The target is a DnaJ-like protein from Nonomuraea, possibly a single domain of it. The site spans a helical surface and an adjoining loop, and the binder is an antibody Fv.

Target sequence: MQRPATPVLDLYGVLGVERAASQDDIKKAYRRLARQLHPDINPSKEAEERFKKVTEAYAVLSDPSQRQLYDVTGRPPKPGRS

Starting binder: VH: QVQLQESGPGLVKPSETLSLTCTVSGGSISSSYNLWGWIRQPPGKGLEWIGSIDYSGTTLYNPSLKSRVTISVDTSKNQFSLKMNSMTAADTAVYYCAREPVTYTVNDSAILFLGFHYWGQGTLVTVSS VL: QSALTQPPSVSGAPGQRVAISCTGSSANIGAGNDVHWYQQLPRTAPKLLIYGNDMRRSGVPDRFSGSQSGTSASLVITGLQPEDEADYFCQSWDNSLGAAVFGTGTKVTVL

Structure prediction before any mutation:
């Protein structure tokens, strides 16, 4: 059995929610992490890097159409879409 | 540490324009993760949010004051400013500038406001003839 | 009328517990907008104590705690100290007004 050629980023794991999480649960998780990791609140480089990933995960999972695409393909949509 | 300092006249005549500046030190007006706000407090009374601005010049105003308030930012001087027209005695208050961490969603429909973490010391503005 | 209502005053002896309510509506706290709490000592600027309903700002003693339920929030001070005598304000965003709104303020008196 071969591994996938490219590991799939687990956006649900980034937010600390289950794959079945509701949109409300996703929003609550993002708000919790933002309160802890925001650059003006937690200025460490470690927090900055983690907050960037949290923000990217939220951008995908908080949009129902982008979430659906992620669930099917296992890959986040391309940033900066037009 | 980030510090904010209000400056401007302490006395304004009725019907004239208040002009205040907030100078920021120990940090910069440089990112979409902050709003820079003006809040006032009449002596012995509560706090009233006037409005906020981000580094790019995008503003939010208290609708009750919006018709006579302009907030601006000058990132090269690391300053933001308040102008309030048509001052009356009811506008006598301590005026504070403050910094509020925020985040945005991709949907842009919700701003997460994280509270005003940094405040200036305040400047009393008295409206009197 | 104020969008966030607080009792005008509460009091307690040193070491006691006091609680300050912040009553809002479905347009602010009930819409899921965070509640922040500020302490204002006489003749000073407000100081943020609690943000995001229950997050203590760095340096704030753990005897200060916040909570939110429904359309209301609460700030609790345990082990009340003389230096806690101050005015306290809650604050949130009101979706209907399109504005940041502060509570009416509560004076805490230490007996």
């Amino acid at each position: 059995m071969q591994r996938p050629a490219t590991p799939v980023l687990d956006l649900y794991g980034v937010l600390g929610v289950e794959r079945a999480a509701s949109q409300d649960d996703i929003k609550k998780a993002y708000r919790r992490l933002a309160r802890q990791l925001h650059p003006d609140i937690n200025p460490s480089k470690e927090a900055e890097e983690r907050f960037k990933k949290v923000t990217e995960a939220y951008a995908v999972l908080s949009d129902p159409s982008q979430r659906q695409l992620y669930d099917v393909t296992g890959r986040p949509p391309k940033p900066g879409r037009s | 540490q980030v510090q904010l300092q209000e400056s401007g006249p302490g006395l304004v005549k009725p019907s004239e324009t208040l002009s205040l500046t907030c100078t920021v030190s120990g940090g910069s007006i440089s990112s979409s993760y902050n709003l820079w706000g003006w809040i006032r407090q009449p002596p012995g009374k509560g706090l009233e949010w006037i409005g906020s601005i981000d580094y790019s010049g995008t503003t939010l105003y208290n609708p009750s004051l919006k018709s006579r308030v302009t907030i601006s930012v000058d990132t090269s001087k690391n300053q933001f400013s308040l102008k309030m027209n048509s001052m009356t005695a009811a506008d006598t208050a301590v005026y504070y500038c403050a910094r509020e961490p925020v985040t945005y969603t991709v949907n842009d429909s919700a701003i997460l406001f994280l509270g005003f973490h940094y405040w200036g010391q305040g400047t009393l503005v008295t409206v009197s003839s | 009328q104020s969008a966030l209502t607080q009792p005008p005053s509460v009091s307690g002896a040193p070491g006691q517990r006091v609680a300050i309510s912040c009553t809002g509506s479905s347009a602010n706290i009930g819409a899921g907008n965070d509640v922040h709490w500020y302490q204002q000592l006489p003749r000073t600027a407000p100081k943020l104590l609690i943000y995001g309903n229950d997050m203590r700002r760095s340096g704030v003693p753990d005897r200060f705690s916040g909570s939110q339920s429904g359309t209301s929030a609460s700030l609790v001070i345990t082990g009340l100290q003389p230096e806690d005598e101050a005015d306290y304000f809650c604050q949130s965003w009101d979706n209907s007004l399109g504005a940041a709104v502060f509570g009416t303020g509560t004076k805490v008196t230490v007996l």

Numbering runs sequentially along each chain. Nothing here is measured: structures and binding outcomes alike are computed predictions.

The first candidate combines light-chain p.Asn33His and p.Gly52Asp, at residues that graze target Arg31 and Arg35, respectively. Were the binder to take on both, the predicted result would be a large loss of binding. No reliable pose emerges. Larger side chains may crowd this edge, but neither edit can be singled out.

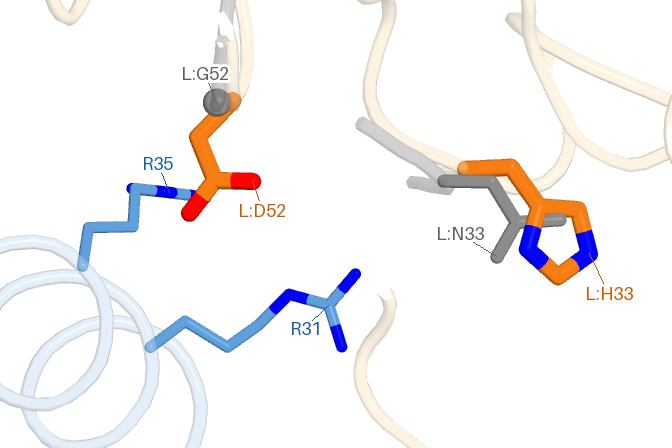
Light-chain p.Asn33His and p.Gly52Asp, overlaid on the earlier pose by target Arg31 and Arg35, with old side chains gray, new ones orange and target residues blue. In every panel, a dashed line is a polar contact in that particular model; the discussion ignores those that don't recur across predictions.

Heavy-chain p.Thr103Leu replaces a CDR-H3 threonine that hydrogen-bonds to target Tyr30 and rests against Phe51. The edit is predicted to make the antibody bind better. Leucine gives up the hydrogen bond and packs against both rings, suggesting that this aromatic patch rewards close packing. This becomes the running best.

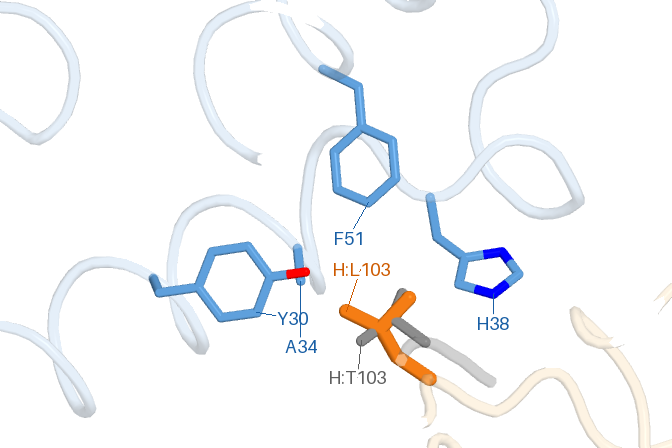
Heavy-chain p.Thr103Leu with target Tyr30, Ala34, His38 and Phe51.

Heavy-chain p.Pro101Asn and p.Asn107Lys alter a proline lying against target His38, Asp40 and Ile41, and an asparagine hydrogen-bonded to target Ser62 and the Ala59 backbone. Where both are made, predicted affinity falls sharply. Without a dependable pose, lost packing and lost hydrogen bonds are both plausible causes.

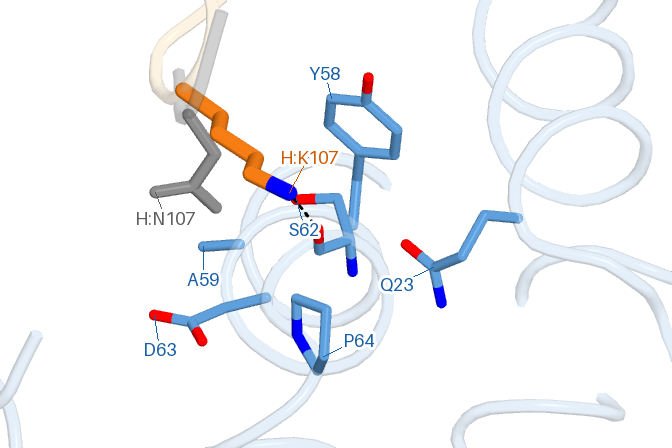
Heavy-chain p.Asn107Lys near target Ala59, Ser62 and Asp63.

Heavy-chain p.Pro101Arg changes the same proline, alongside light-chain p.Asp54Trp, at a CDR-L2 residue with no lasting target contact. Checked in silico, the pair looks like a major downgrade. The binder cannot be placed with confidence. Arginine could in principle pair with target Asp40, but either bulky newcomer may be hard to accommodate.

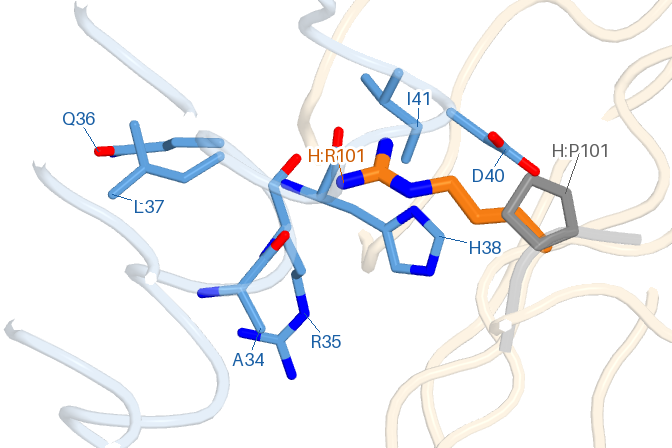
Heavy-chain p.Pro101Arg, overlaid on the earlier pose by target His38, Asp40 and Ile41.

Heavy-chain p.Leu112Phe enlarges a CDR-H3 residue that leans on target Arg31. The predicted result is a loss of binding. Phenylalanine touches both Arg31 and Lys27, but heavy-chain Leu114 leaves target Arg35 and light-chain Met55 leaves target Gln36. The ring may gain its reach by displacing its neighbours.

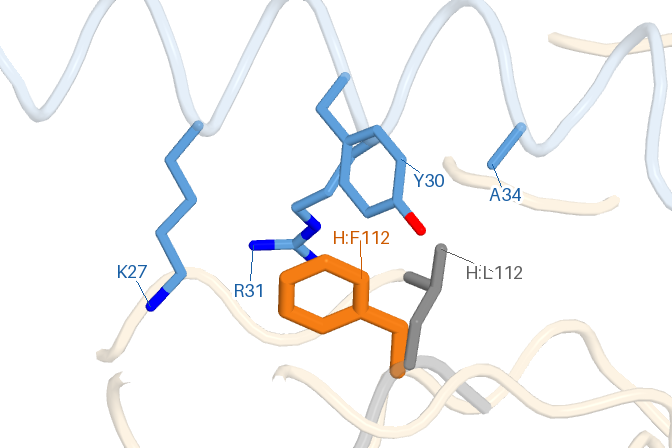
Heavy-chain p.Leu112Phe with target Lys27, Tyr30, Arg31 and Ala34.

Light-chain p.Asp34Tyr removes a CDR-L1 salt bridge to target Arg35. The edit makes the modelled antibody bind worse. Tyrosine lies against Arg31 and Arg35 and hydrogen-bonds to the Arg31 backbone, while light-chain Asp54 picks up a salt bridge to Arg35. These gains apparently cannot replace a negative charge positioned beside both arginines.

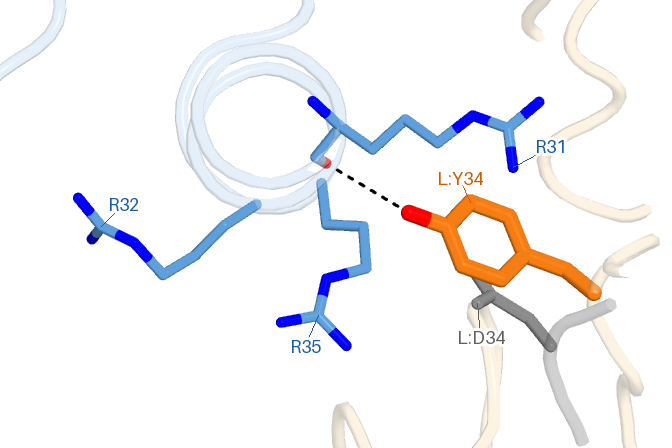
Light-chain p.Asp34Tyr with target Arg31, Arg32 and Arg35.

The next candidate carries heavy-chain p.Tyr33His, p.Asn34His, p.Asn107Leu and p.Leu114Glu. In CDR-H1, Tyr33 sits against target His38, Pro39 and Phe51, and Asn34 hydrogen-bonds to target Asp40. In CDR-H3, Asn107 holds target Ala59 and Ser62, and Leu114 covers target Arg35, His38 and Ile41. With these edits, computed affinity drops steeply. No trustworthy pose remains, and too many contacts are disturbed to assign blame.

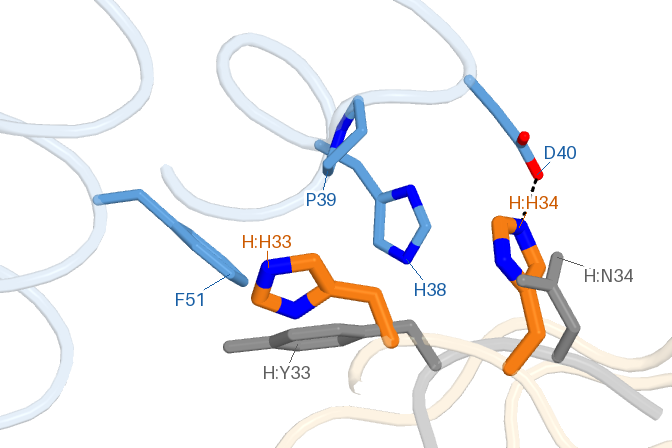
Heavy-chain p.Tyr33His and p.Asn34His with target His38, Pro39, Asp40 and Phe51.

Heavy-chain p.Leu112Phe returns with light-chain p.Asp34Ser, changing the partners of target Arg31 and Arg35. In silico, this looks like a severe downgrade, with no settled pose. It fares worse than phenylalanine alone, which again suggests that the aspartate's charge matters.

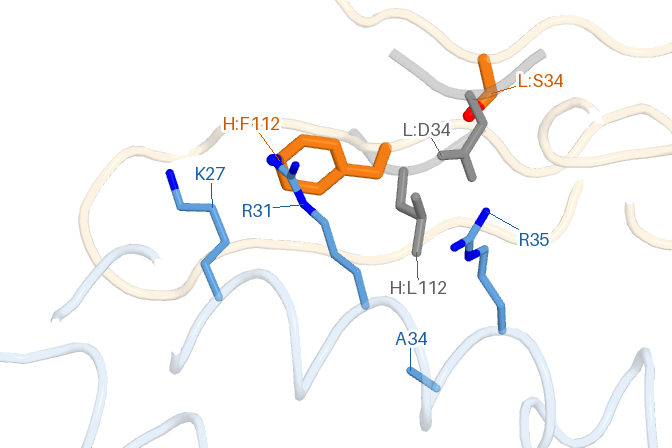
Heavy-chain p.Leu112Phe and light-chain p.Asp34Ser with target Lys27, Arg31, Ala34 and Arg35.

Heavy-chain p.Asp108Trp replaces a CDR-H3 residue that only brushes target Lys27 and Tyr58. Were the binder to adopt it, a large loss of binding would be expected. The pose becomes uncertain, and such faint contacts explain little. Aspartate may offer useful charge near the lysine, or tryptophan may distort the loop.

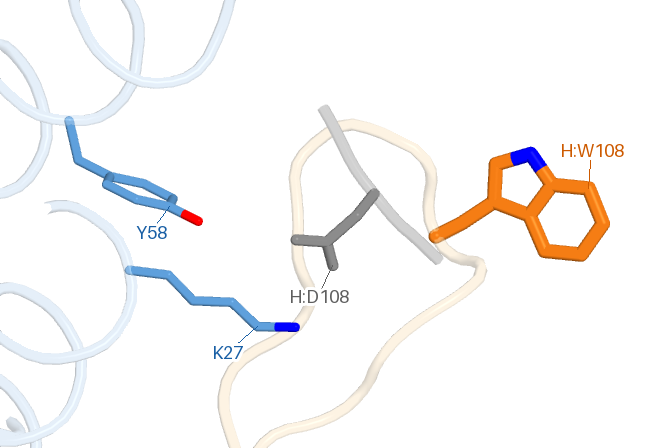
Heavy-chain p.Asp108Trp, overlaid on the earlier pose by target Lys27 and Tyr58.

Heavy-chain p.Leu112Arg revisits the leucine resting on target Arg31. This edit is predicted to make the antibody bind far worse. No convincing complex forms. A positive charge beside Arg31 and Arg35 is probably repelled, and arginine, like phenylalanine, may be too large here.

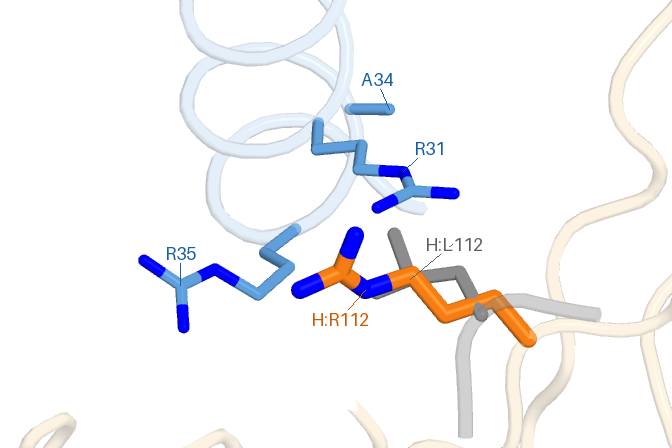
Heavy-chain p.Leu112Arg with target Arg31, Ala34 and Arg35.

Heavy-chain p.Asn34Tyr changes the residue hydrogen-bonded to target Asp40. Where it is made, predicted affinity plunges. There is no reliable pose to inspect, but a bulky ring may not fit against the target loop.

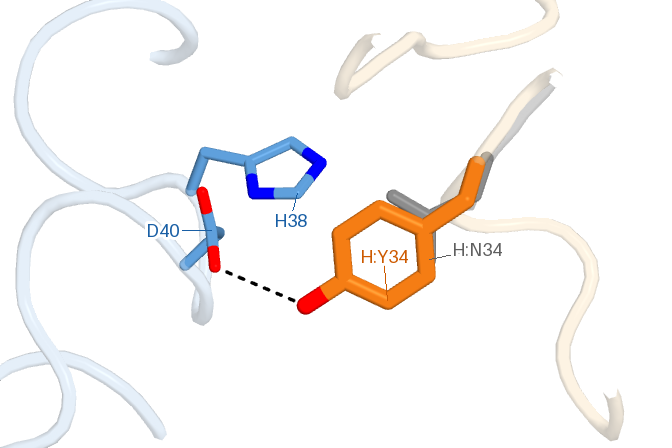
Heavy-chain p.Asn34Tyr with target His38 and Asp40.

Heavy-chain p.Ala110Leu enlarges a CDR-H3 residue just within reach of target Arg31. Checked computationally, it looks like a wash. The leucine finds no steady partner. Neighbouring residues gain packing on target Tyr30, Ala34 and Arg35 while heavy-chain Asn107 loses its hydrogen bonds, so the changes may cancel. The edit is not kept.

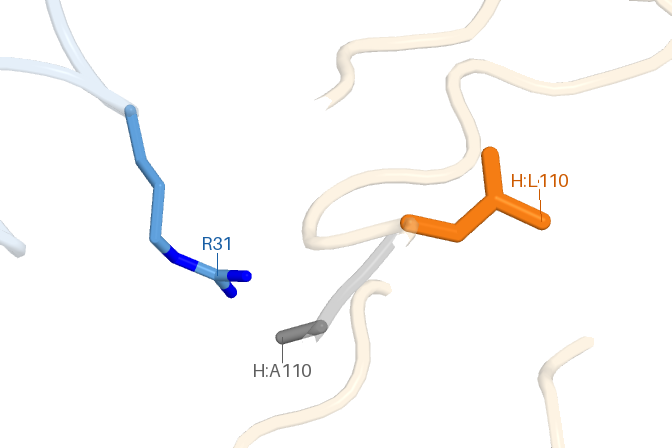
Heavy-chain p.Ala110Leu with target Arg31.

Heavy-chain p.Leu103His changes the leucine against target Tyr30 and Phe51. The predicted result is essentially no change in binding. Histidine packs on both rings and restores a hydrogen bond to Tyr30, while heavy-chain Asn34 loses its bond to target Asp40. Packing on both rings, which threonine lacks, may matter more than polarity. Leucine stays.

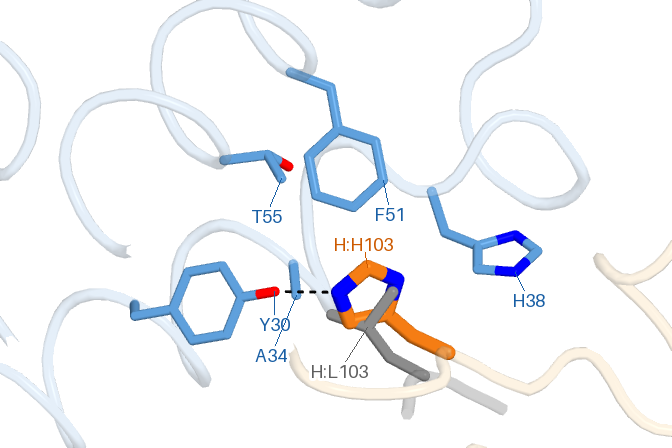
Heavy-chain p.Leu103His with target Tyr30, Phe51 and Thr55.

Heavy-chain p.Leu114Pro and light-chain p.Gly32Glu replace the leucine covering target Arg35, His38 and Ile41, and a glycine skimming target Arg31. Together they make the modelled antibody bind much worse, with no credible pose. Proline may sacrifice packing and bend the loop, or the glycine's position may leave no room for a side chain.

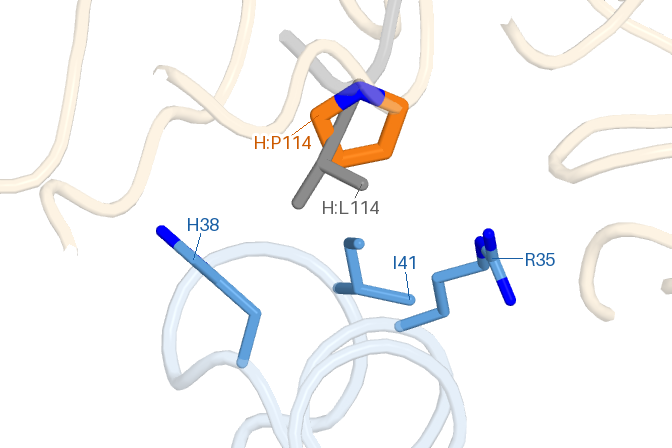
Heavy-chain p.Leu114Pro with target Arg35, His38 and Ile41.

Heavy-chain p.Leu103Val and p.Val106Pro alter the residue against target Tyr30 and Phe51 and another against target Tyr58 and Ala59. Where both are made, predicted affinity climbs. Valine keeps both aromatic contacts, proline extends its position's reach to target Tyr30 and Thr55, and heavy-chain Thr105 gains contact with target Tyr58. The loop may sit more snugly or more rigidly, though the credit cannot be divided. Both edits join the running best.

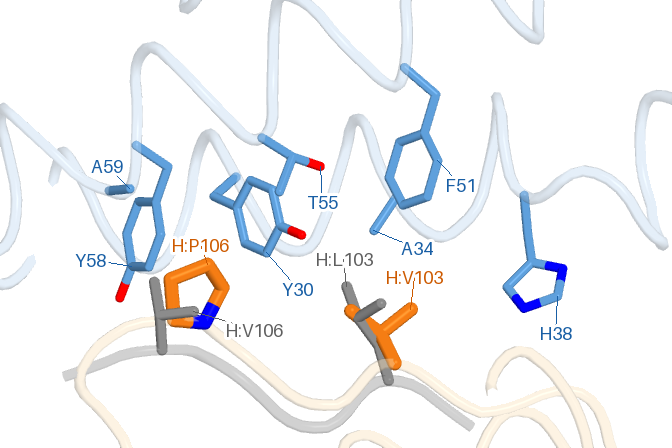
Heavy-chain p.Leu103Val and p.Val106Pro with target Tyr30, Phe51, Thr55, Tyr58 and Ala59.

Another candidate combines heavy-chain p.Tyr33Phe, p.Trp36Asp, p.Pro101Leu and p.Thr105Ile. Tyr33 meets target His38, Pro39 and Phe51, while Trp36 has no steady partner. Pro101 now touches target His38 and Asp40, and Thr105 touches target Tyr30 and Tyr58. Checked in silico, the set looks like an upgrade. Phe33 and Ile105 keep their predecessors' contacts, Leu101 adds target Ile41, and Asp36 makes no lasting contact. Heavy-chain Asn34 and Arg99 both let go of target Asp40, so the harm from p.Asn34Tyr probably reflects bulk more than a missing bond. Better nonpolar packing may explain the gain, but no edit is isolated. All four are kept.

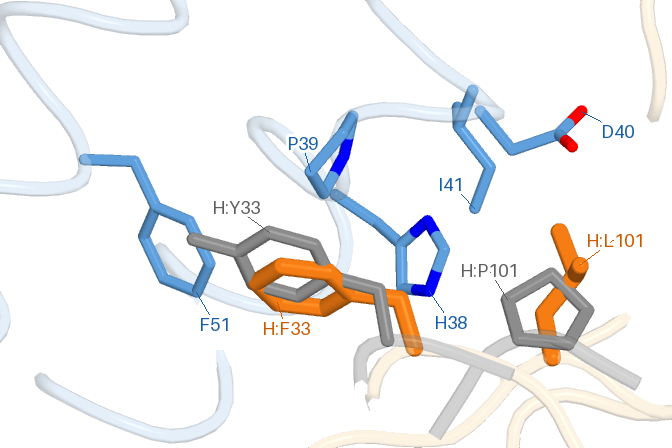
Heavy-chain p.Tyr33Phe and p.Pro101Leu with target His38, Pro39, Asp40, Ile41 and Phe51.

That candidate is the overall best, predicted to bind far better than the start, with a confidently modelled interface. It carries heavy-chain p.Tyr33Phe, p.Trp36Asp, p.Pro101Leu, p.Thr103Val, p.Thr105Ile and p.Val106Pro, and its light chain is unchanged.

Final binder: VH: QVQLQESGPGLVKPSETLSLTCTVSGGSISSSFNLDGWIRQPPGKGLEWIGSIDYSGTTLYNPSLKSRVTISVDTSKNQFSLKMNSMTAADTAVYYCARELVVYIPNDSAILFLGFHYWGQGTLVTVSS VL: QSALTQPPSVSGAPGQRVAISCTGSSANIGAGNDVHWYQQLPRTAPKLLIYGNDMRRSGVPDRFSGSQSGTSASLVITGLQPEDEADYFCQSWDNSLGAAVFGTGTKVTVL

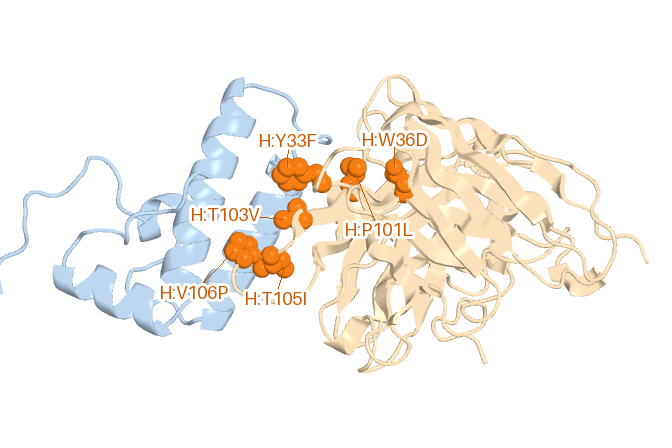
The whole final complex, with the target pale blue, the binder pale orange and side chains that differ from the start as orange spheres.

Against this target, the predictions favor compact nonpolar side chains at heavy-chain 103, 105 and 106, covering the patch formed by target Tyr30, Phe51, Tyr58 and Ala59. Around the target loop from His38 to Ile41, the best design places an aromatic ring at heavy-chain 33 and leucines at 101 and 114, with backbone hydrogen bonds from 33 and 102 to His38. Target Asp40 ends up hydrogen-bonded to heavy-chain Tyr118, so its partner can vary.

On the target's basic face, the predictions favor light-chain Asp34 paired with Arg31 and Arg35, heavy-chain Asp108 paired with Lys27, and heavy-chain Leu112 against Arg31. Heavy-chain Asn107 hydrogen-bonds to target Ala59 and Ser62, though one candidate loses those bonds at no net predicted cost. The changes to avoid are positive charge or extra bulk at heavy-chain 112, large rings at heavy-chain 34 or 108, and loss of the acid at light-chain 34.